Q: The target is a PorT family protein from Chitinophagaceae.

Target sequence: MKGGINIASYAWKSDYKRHQKETYNSKFKPNVLFHVGAVANYALTEEFSLQGGLAISGKGYKETWIDDDDDGGSSSGEKNKTSHSMFYLEIPINAVYHYKNFYVGAGPYFGYGLMGTWKWSAPGDSDSGNLFEKDDYGYSRADFGAKIQAGYRLNEKISLGLDYGIGLTKLERDWDNSPKNSVLSLSVSYWF

Starting minibinder sequence: GAFFMLTKKELKEVVEKLAKGEMTVEEVLEKYDLEKSDKKEKKALKELAEALKGAKNKEDLRARIKKINKRFGLGPAYSAILSIAEEVLEDQ

Modelled complex:
């Protein structure tokens, strides 16, 4: 069993990210979510194993900006916030190298979006919707990418892990500036 | 979220001109060299133009622009567009 914290972000094209920061004074922030699931290990050699997983994993991001049409240029201007929170069914498959109590691994992952909510708020106003609904954001439910991982076995039953998931598929296929998922995960694994 | 990468000055000009009927969507796309832009971004602009021309009052305008934002995900451009559009309607 494996579970932990996701520090979820989007990977944006650099010119788009610069535009948002320069034009709207946007700040991109991670969304702190979670994952929970199962992992199986198959030893190939004394040093190498193949690990497969099945998890529910949270992904998304946050963004804030201040509406500068406000008179005075005050830091107390109207603050806007948006967040994306998605949960995927995720299957990673990693080749894992073990050295003493340490391990490192890498491999592909496939994810299927189960649910996803966007939220927007400003003083006196808010809205929300479904990221995966065609008549809304219309995000692709498929999320394909790569993971790298490193960890430490505390004992025969408990491991601590750090994973980085690099999404390779666009969240919005019809948008050239679409981001991809970029998720840093901290985990605890229990081995039966 | 899909919208064009316009400066705030450009965005204000676009919203004002579309609301006043002084430019068409096609004229906007040509002026800002956006004819090769994503189909989704162009569709958002077309819906915005219809909302700006067809809104009966501030409440109707806000509701129409919220629906566009819900459908296309305008990001920070949403609050800018809404603010400019309400200002233009108020000045009429």
């Amino acid at each position: 069993m494996k579970g932990g914290i996701n520090i979820a972000s989007y990977a944006w094209k650099s010119d788009y990210k610069r535009h948002q920061k320069e034009t709207y004074n946007s700040k991109f922030k991670p969304n702190v979510l979670f994952h929970v699931g199962a992992v199986a290990n198959y030893a190939l050699t004394e040093e190498f194993s193949l690990q497969g997983g099945l998890a529910i994993s949270g992904k998304g991001y946050k963004e804030t900006w201040i509406d500068d049409d406000d008179d005075g240029g005050s830091s107390s201007g109207e603050k806007n916030k948006t967040s994306h929170s998605m949960f995927y069914l995720e299957i990673p498959i990693n080749a894992v190298y073990h050295y003493k109590n340490f391990y490192v691994g890498a491999g592909p992952y496939f994810g299927y979006g189960l649910m996803g909510t966007w939220k927007w708020s400003a003083p006196g106003d808010s809205d929300s919707g479904n990221l995966f609904e065609k008549d809304d954001y219309g995000y692709s439910r498929a999320d394909f990418g790569a993971k790298i991982q490193a960890g430490y076995r505390l004992n025969e039953k408990i491991s601590l892990g750090l994973d980085y998931g690099i999404g390779l598929t666009k969240l919005e296929r019809d948008w050239d500036n679409s981001p991809k998922n970029s998720v840093l995960s901290l985990s605890v694994s229990y081995w039966f | 979220g899909a919208f064009f990468m316009l400066t705030k000055k450009e965005l204000k000009e676009v919203v004002e001109k579309l609301a006043k009927g002084e430019m068409t969507v096609e004229e906007v796309l040509e002026k800002y060299d956006l004819e090769k832009s994503d189909k989704k971004e162009k569709k958002a602009l077309k819906e915005l133009a219809e909302a700006l021309k067809g809104a009966k009052n501030k409440e109707d305008l806000r509701a129409r622009i919220k629906k566009i934002n819900k459908r296309f995900g305008l990001g920070p451009a949403y609050s800018a567009i809404l603010s400019i559009a309400e200002e233009v309607l108020e000045d009429q």

A: All structures and binding outcomes here are computed predictions, not laboratory measurements.

Q: What do the binder changes G1E and M5E do in the first trial?

A: They are predicted to weaken binding, so the starting design remains the reference. In the binder's opening loop, position 1 loses its backbone hydrogen bond to target E172. Position 5 stops packing against target Y16, though it gains hydrogen bonds to target H19 and N177. Added negative charge may suit this acidic surface poorly.

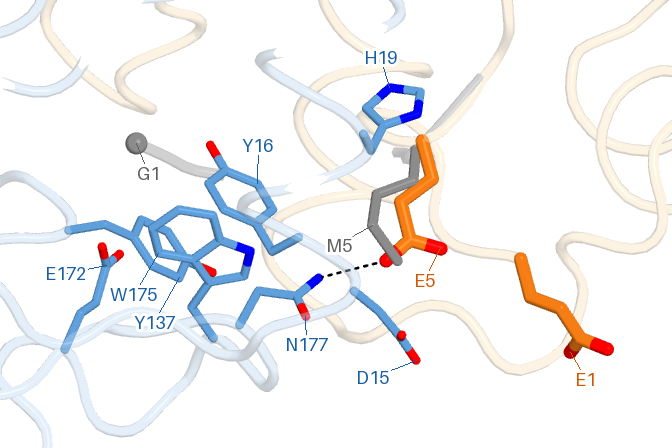
G1E and M5E, with old side chains in gray, new ones in orange and target residues, including Y16, H19, E172 and N177, in blue. In every panel, a dashed line is a polar contact in that particular model; the text goes by what most predictions agree on, which may be fewer bonds.

Q: What about E41S, R62M and A77S?

A: Predicted affinity holds about level, and the reference stays. In binder helix 3, serine gives up E41's hydrogen bond and packing with target W175. In helix 4, methionine cannot keep R62's salt bridge to target D125. A new hydrogen bond from S77 in helix 5 to target Y24, plus added packing elsewhere, may compensate.

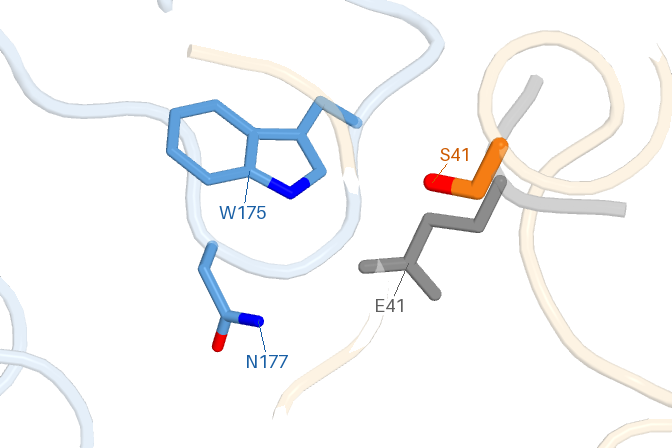
E41S beside target W175 and N177.

Q: How does G73P fare?

A: Predicted affinity falls. Proline in this binder loop rests against target Y137, which glycine only grazed, but hydrogen bonds from binder L6 to target H19 and binder E41 to target W175 disappear. A stiffer loop may disturb the fit elsewhere.

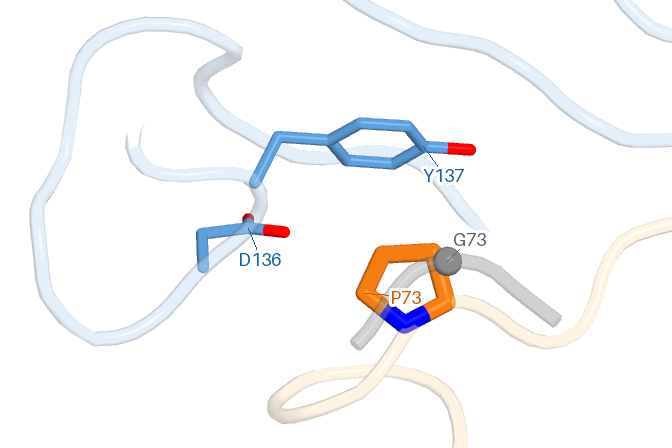
G73P with target D136 and Y137.

Q: And M5L with G73R?

A: The pair is predicted to weaken binding. Binder R73 packs against target Y137 and hydrogen-bonds to its backbone, but the branched leucine at position 5 meets only target H19, whereas methionine also reached Y16. Binder R62 loses its salt bridge too. Neither change can be blamed individually.

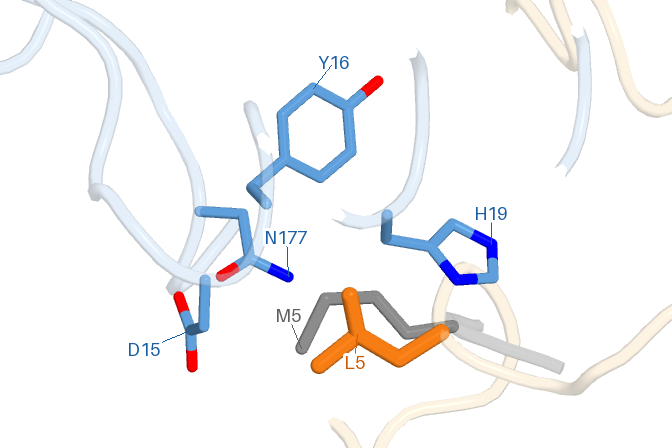
M5L among target D15, Y16, H19 and N177.

Q: What happens with R71K?

A: Predicted affinity rises, making this the new reference. The arginine in binder helix 4 only skimmed target D135, D136 and Y137. Lysine keeps the charge and packs against Y137, as binder K40 and F72 now do. Its smaller tip may let these side chains gather around the aromatic ring.

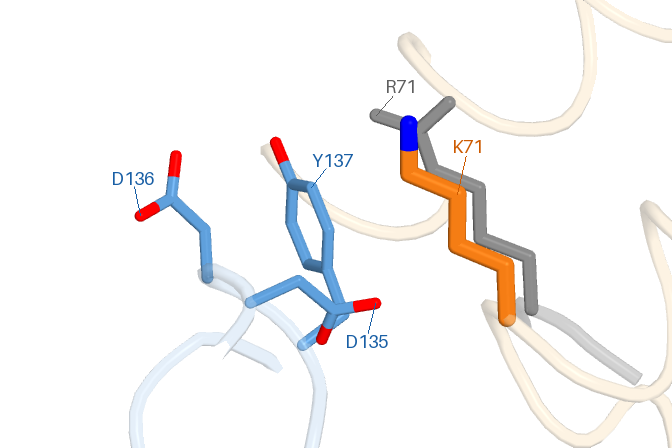
R71K near target D135, D136 and Y137.

Q: What does K70H do on that background?

A: It is predicted to weaken binding greatly and is not kept. Binder K70, in helix 4, lay against target W118, formed a salt bridge with D127 and hydrogen-bonded to the backbone of S128. The shorter, mostly neutral histidine holds no lasting contact, and the binder shifts position, suggesting that lysine was an anchor.

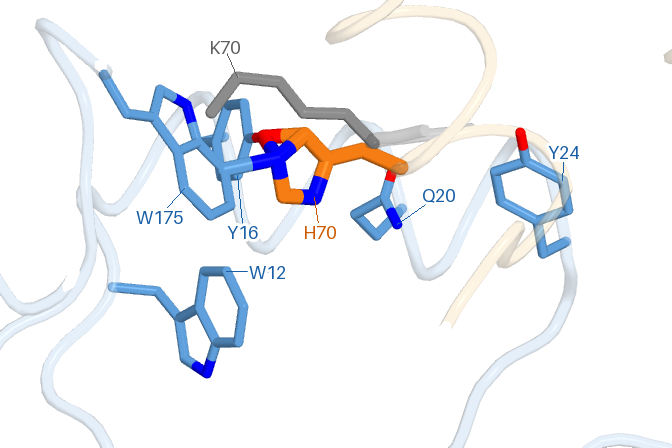
K70H, with the old binder overlaid on the new pose, and target W12, Y16, Q20, Y24 and W175.

Q: And A77R?

A: Predicted affinity falls sharply. Binder A77 only brushed target Y24, and with arginine there the binder cannot be placed reliably. A long, charged side chain may be hard to accommodate, but no dependable contacts show why.

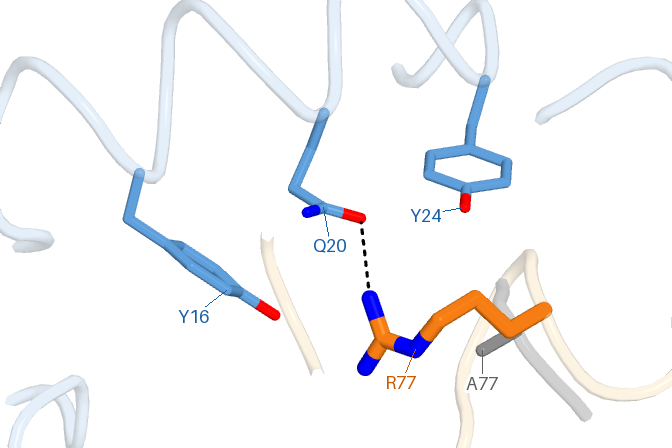
A77R with target Y16, Q20 and Y24.

Q: What comes of combining T24S, K70H and A77L?

A: Together they are predicted to strengthen binding, and all three enter the reference. Binder H70 now packs against target W118, D127 and D136, hydrogen-bonds to both aspartates and makes a backbone hydrogen bond with target Y137. Binder L77 still only grazes target Y24, and binder loop position 24 has no lasting contact before or after. Histidine's effect apparently depends on one or both companions, though their contacts do not explain how.

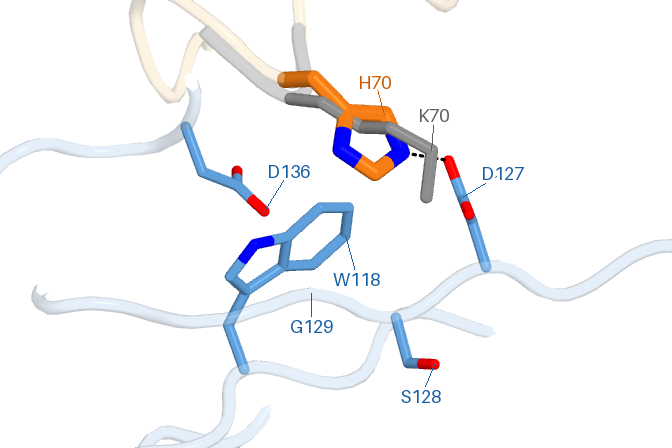
K70H among target W118, D127, S128 and D136.

Q: How do M5W and L6R compare with that reference?

A: Predicted affinity drops steeply. Binder W5 keeps methionine's packing partners and adds target N177, while position 6 stays at the fringe. However, binder K8 loses its salt bridge to target D68, and binder K40 loses its hold on target D174. A bulkier opening loop may gain local contact at the expense of these anchors.

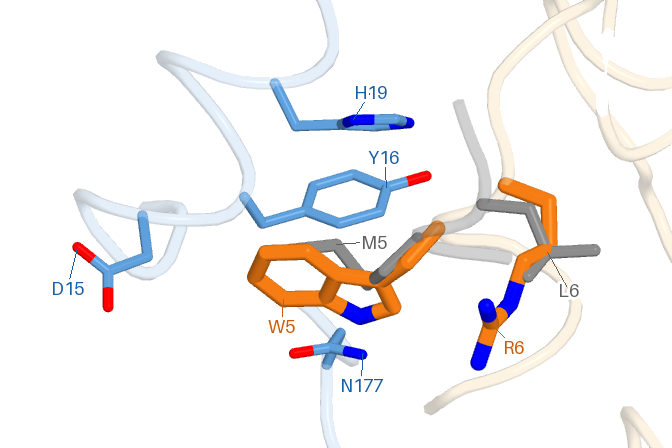
M5W and L6R with target D15, Y16, H19 and N177.

Q: What about L6T with K40S?

A: Binding is predicted to weaken greatly, with no trustworthy placement of the binder. Binder L6 had little contact, but K40 in helix 3 packed against target E172, D174 and W175 and formed a salt bridge with E172. Serine lacks that reach and charge, a plausible cause, although L6T may contribute.

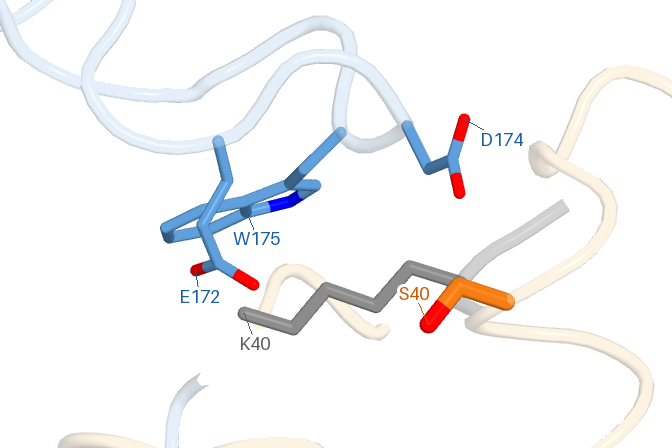
K40S, overlaid on the earlier design's pose, with target E172, D174 and W175.

Q: What does E41V do?

A: It brings a large fall in predicted affinity. Binder E41 both packed against target W175 and hydrogen-bonded to it, and valine does neither. This suggests a need for a long, polar side chain, although the earlier trial containing E41S shows that the loss can be tolerated alongside other changes.

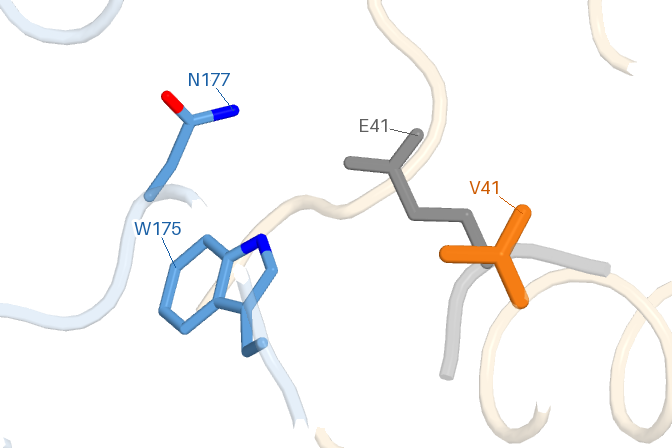
E41V beside target W175 and N177.

Q: And K40Q, N69D and Y78L together?

A: Predicted affinity plunges, and the binder's position becomes uncertain. Glutamine removes the charge that paired with target E172, and leucine replaces the helix 5 ring that lay against target W120. Binder D69 adds negative charge in helix 4, where asparagine lightly touched target W118 and Y137. Any of these could matter.

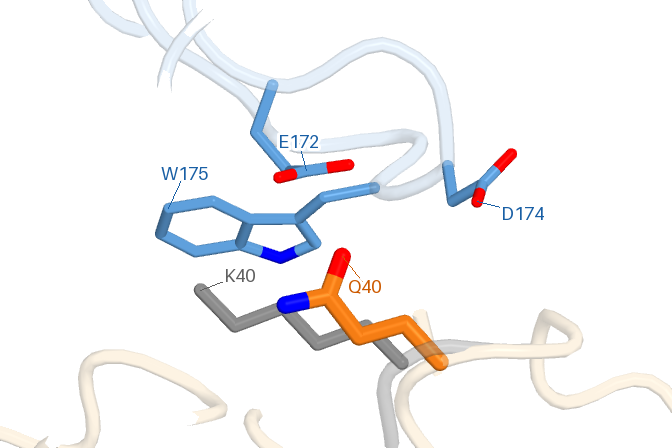
K40Q with target E172, D174 and W175.

Q: How does L6V fare by itself?

A: It is predicted to weaken binding substantially. Leucine only skimmed target H19 and T23, yet with valine the binder shifts, breaking the links from binder K8 to target D68 and binder K40 to target D174. Valine branches right beside the backbone, which may alter the loop's shape.

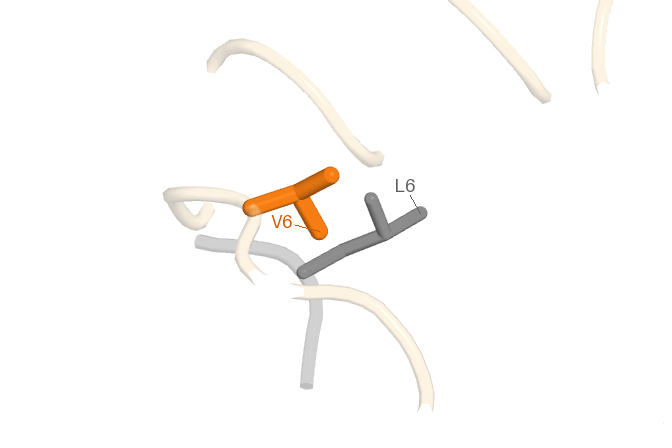
L6V, with the old binder overlaid on the new pose.

Q: What about L6I with E87A?

A: Predicted affinity again falls sharply. Binder I6 gains a backbone hydrogen bond to target H19, but binder E41 lets go of target W175. Position 87, in helix 5, has no stable contact either way. Isoleucine branches like valine and threonine, so that shape may be unfavorable at position 6, though only valine is tested alone.

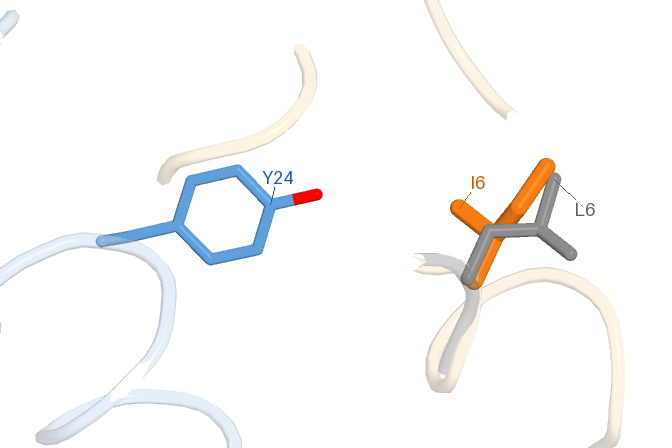
L6I with target Y24.

Q: What do I65L and E86K do?

A: Predicted affinity rises, and both join the reference. Neither position, in binder helices 4 and 5 respectively, steadily touches the target before or after. Binder K66 regains its salt bridge to target D125 and its hydrogen bond to the backbone of S126, while binder H70 releases target D136 and Y137. The benefit seems indirect, perhaps through helix packing or a more positive charge near an acidic target.

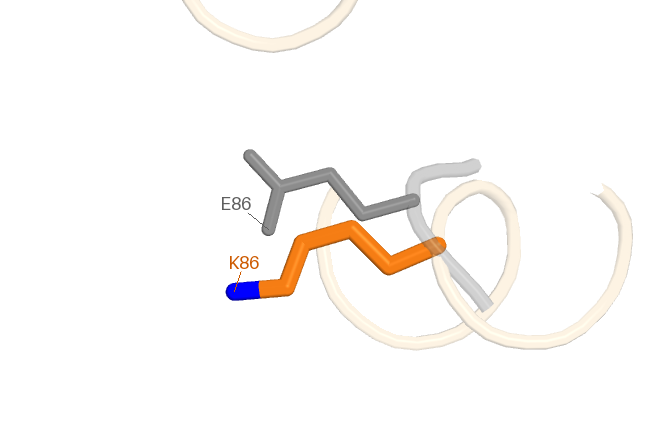
E86K, with no target residue close enough to draw.

Q: What happens with V14I, H70K and S79A?

A: They are predicted to weaken binding greatly. Binder K70 keeps contact with target W118 but lacks histidine's packing and hydrogen bond with target D127. Alanine at 79, in helix 5, has no hydroxyl to bond with target W65. Position 14, in helix 1, stays out of steady contact. The lost hydrogen bonds are plausible causes, but their effects cannot be separated.

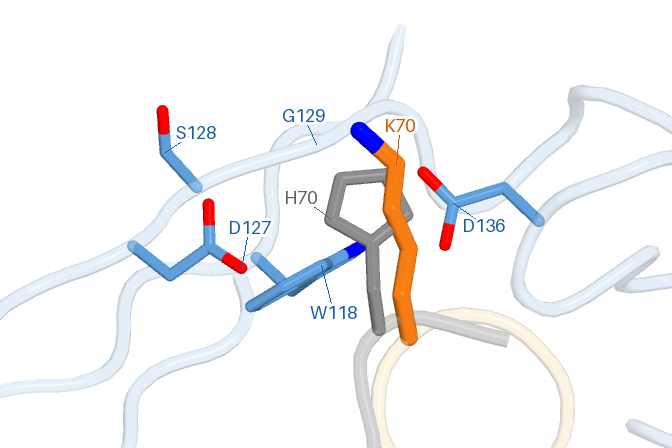
H70K among target W118, D127, S128 and D136.

Q: And L77Y?

A: Predicted affinity falls, so leucine stays. Binder Y77 hydrogen-bonds to target H19 and Q20 and packs against Q20 and Y24, where leucine hardly made contact. These added contacts do not explain the decline.

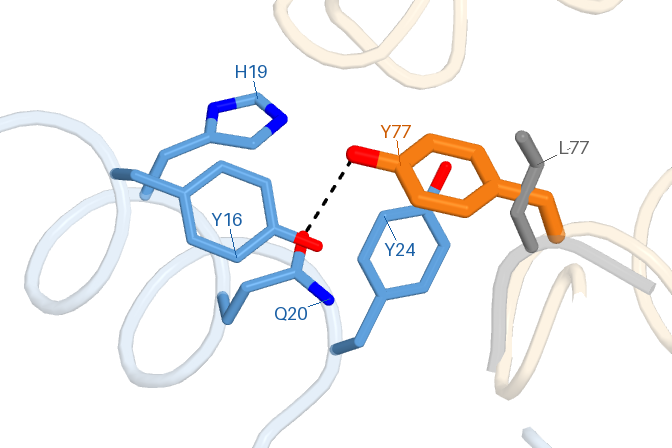
L77Y with target Y16, H19, Q20 and Y24.

Q: Which design comes out best overall?

A: The one carrying T24S, I65L, K70H, R71K, A77L and E86K. It is predicted to bind far more strongly than the start, with a confidently modelled interface.

Its sequence: GAFFMLTKKELKEVVEKLAKGEMSVEEVLEKYDLEKSDKKEKKALKELAEALKGAKNKEDLRARLKKINHKFGLGPLYSAILSIAKEVLEDQ

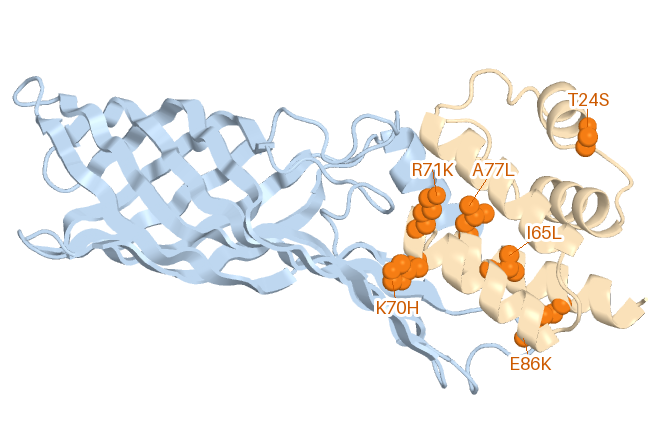
The final complex, with the target in pale blue, the binder in pale orange and side chains that differ from the start as orange spheres.

Q: What does this target want from a binder?

A: The predictions favor long, positive side chains facing its acidic residues: binder K8 at target D68, K40 at target E172, and R62 and K66 at target D125. Its aromatic residues take packing partners: binder M5 against target Y16 and H19, P76 against target Y24 and W65, and Y78 against target W120. Polar binder residues E41 and S79 supply hydrogen bonds to target W175 and W65, respectively.

On the binder, they also favor leucine at 6, lysine at 71 and histidine at 70, the last only in designs that also carry S24 and L77. They argue against acidic changes in the opening loop, branching beside the backbone at 6 or 41, removing the charge at 40, proline at 73, and arginine or tyrosine at 77. Extra local contact often fails to raise predicted affinity, especially when established contacts elsewhere are lost.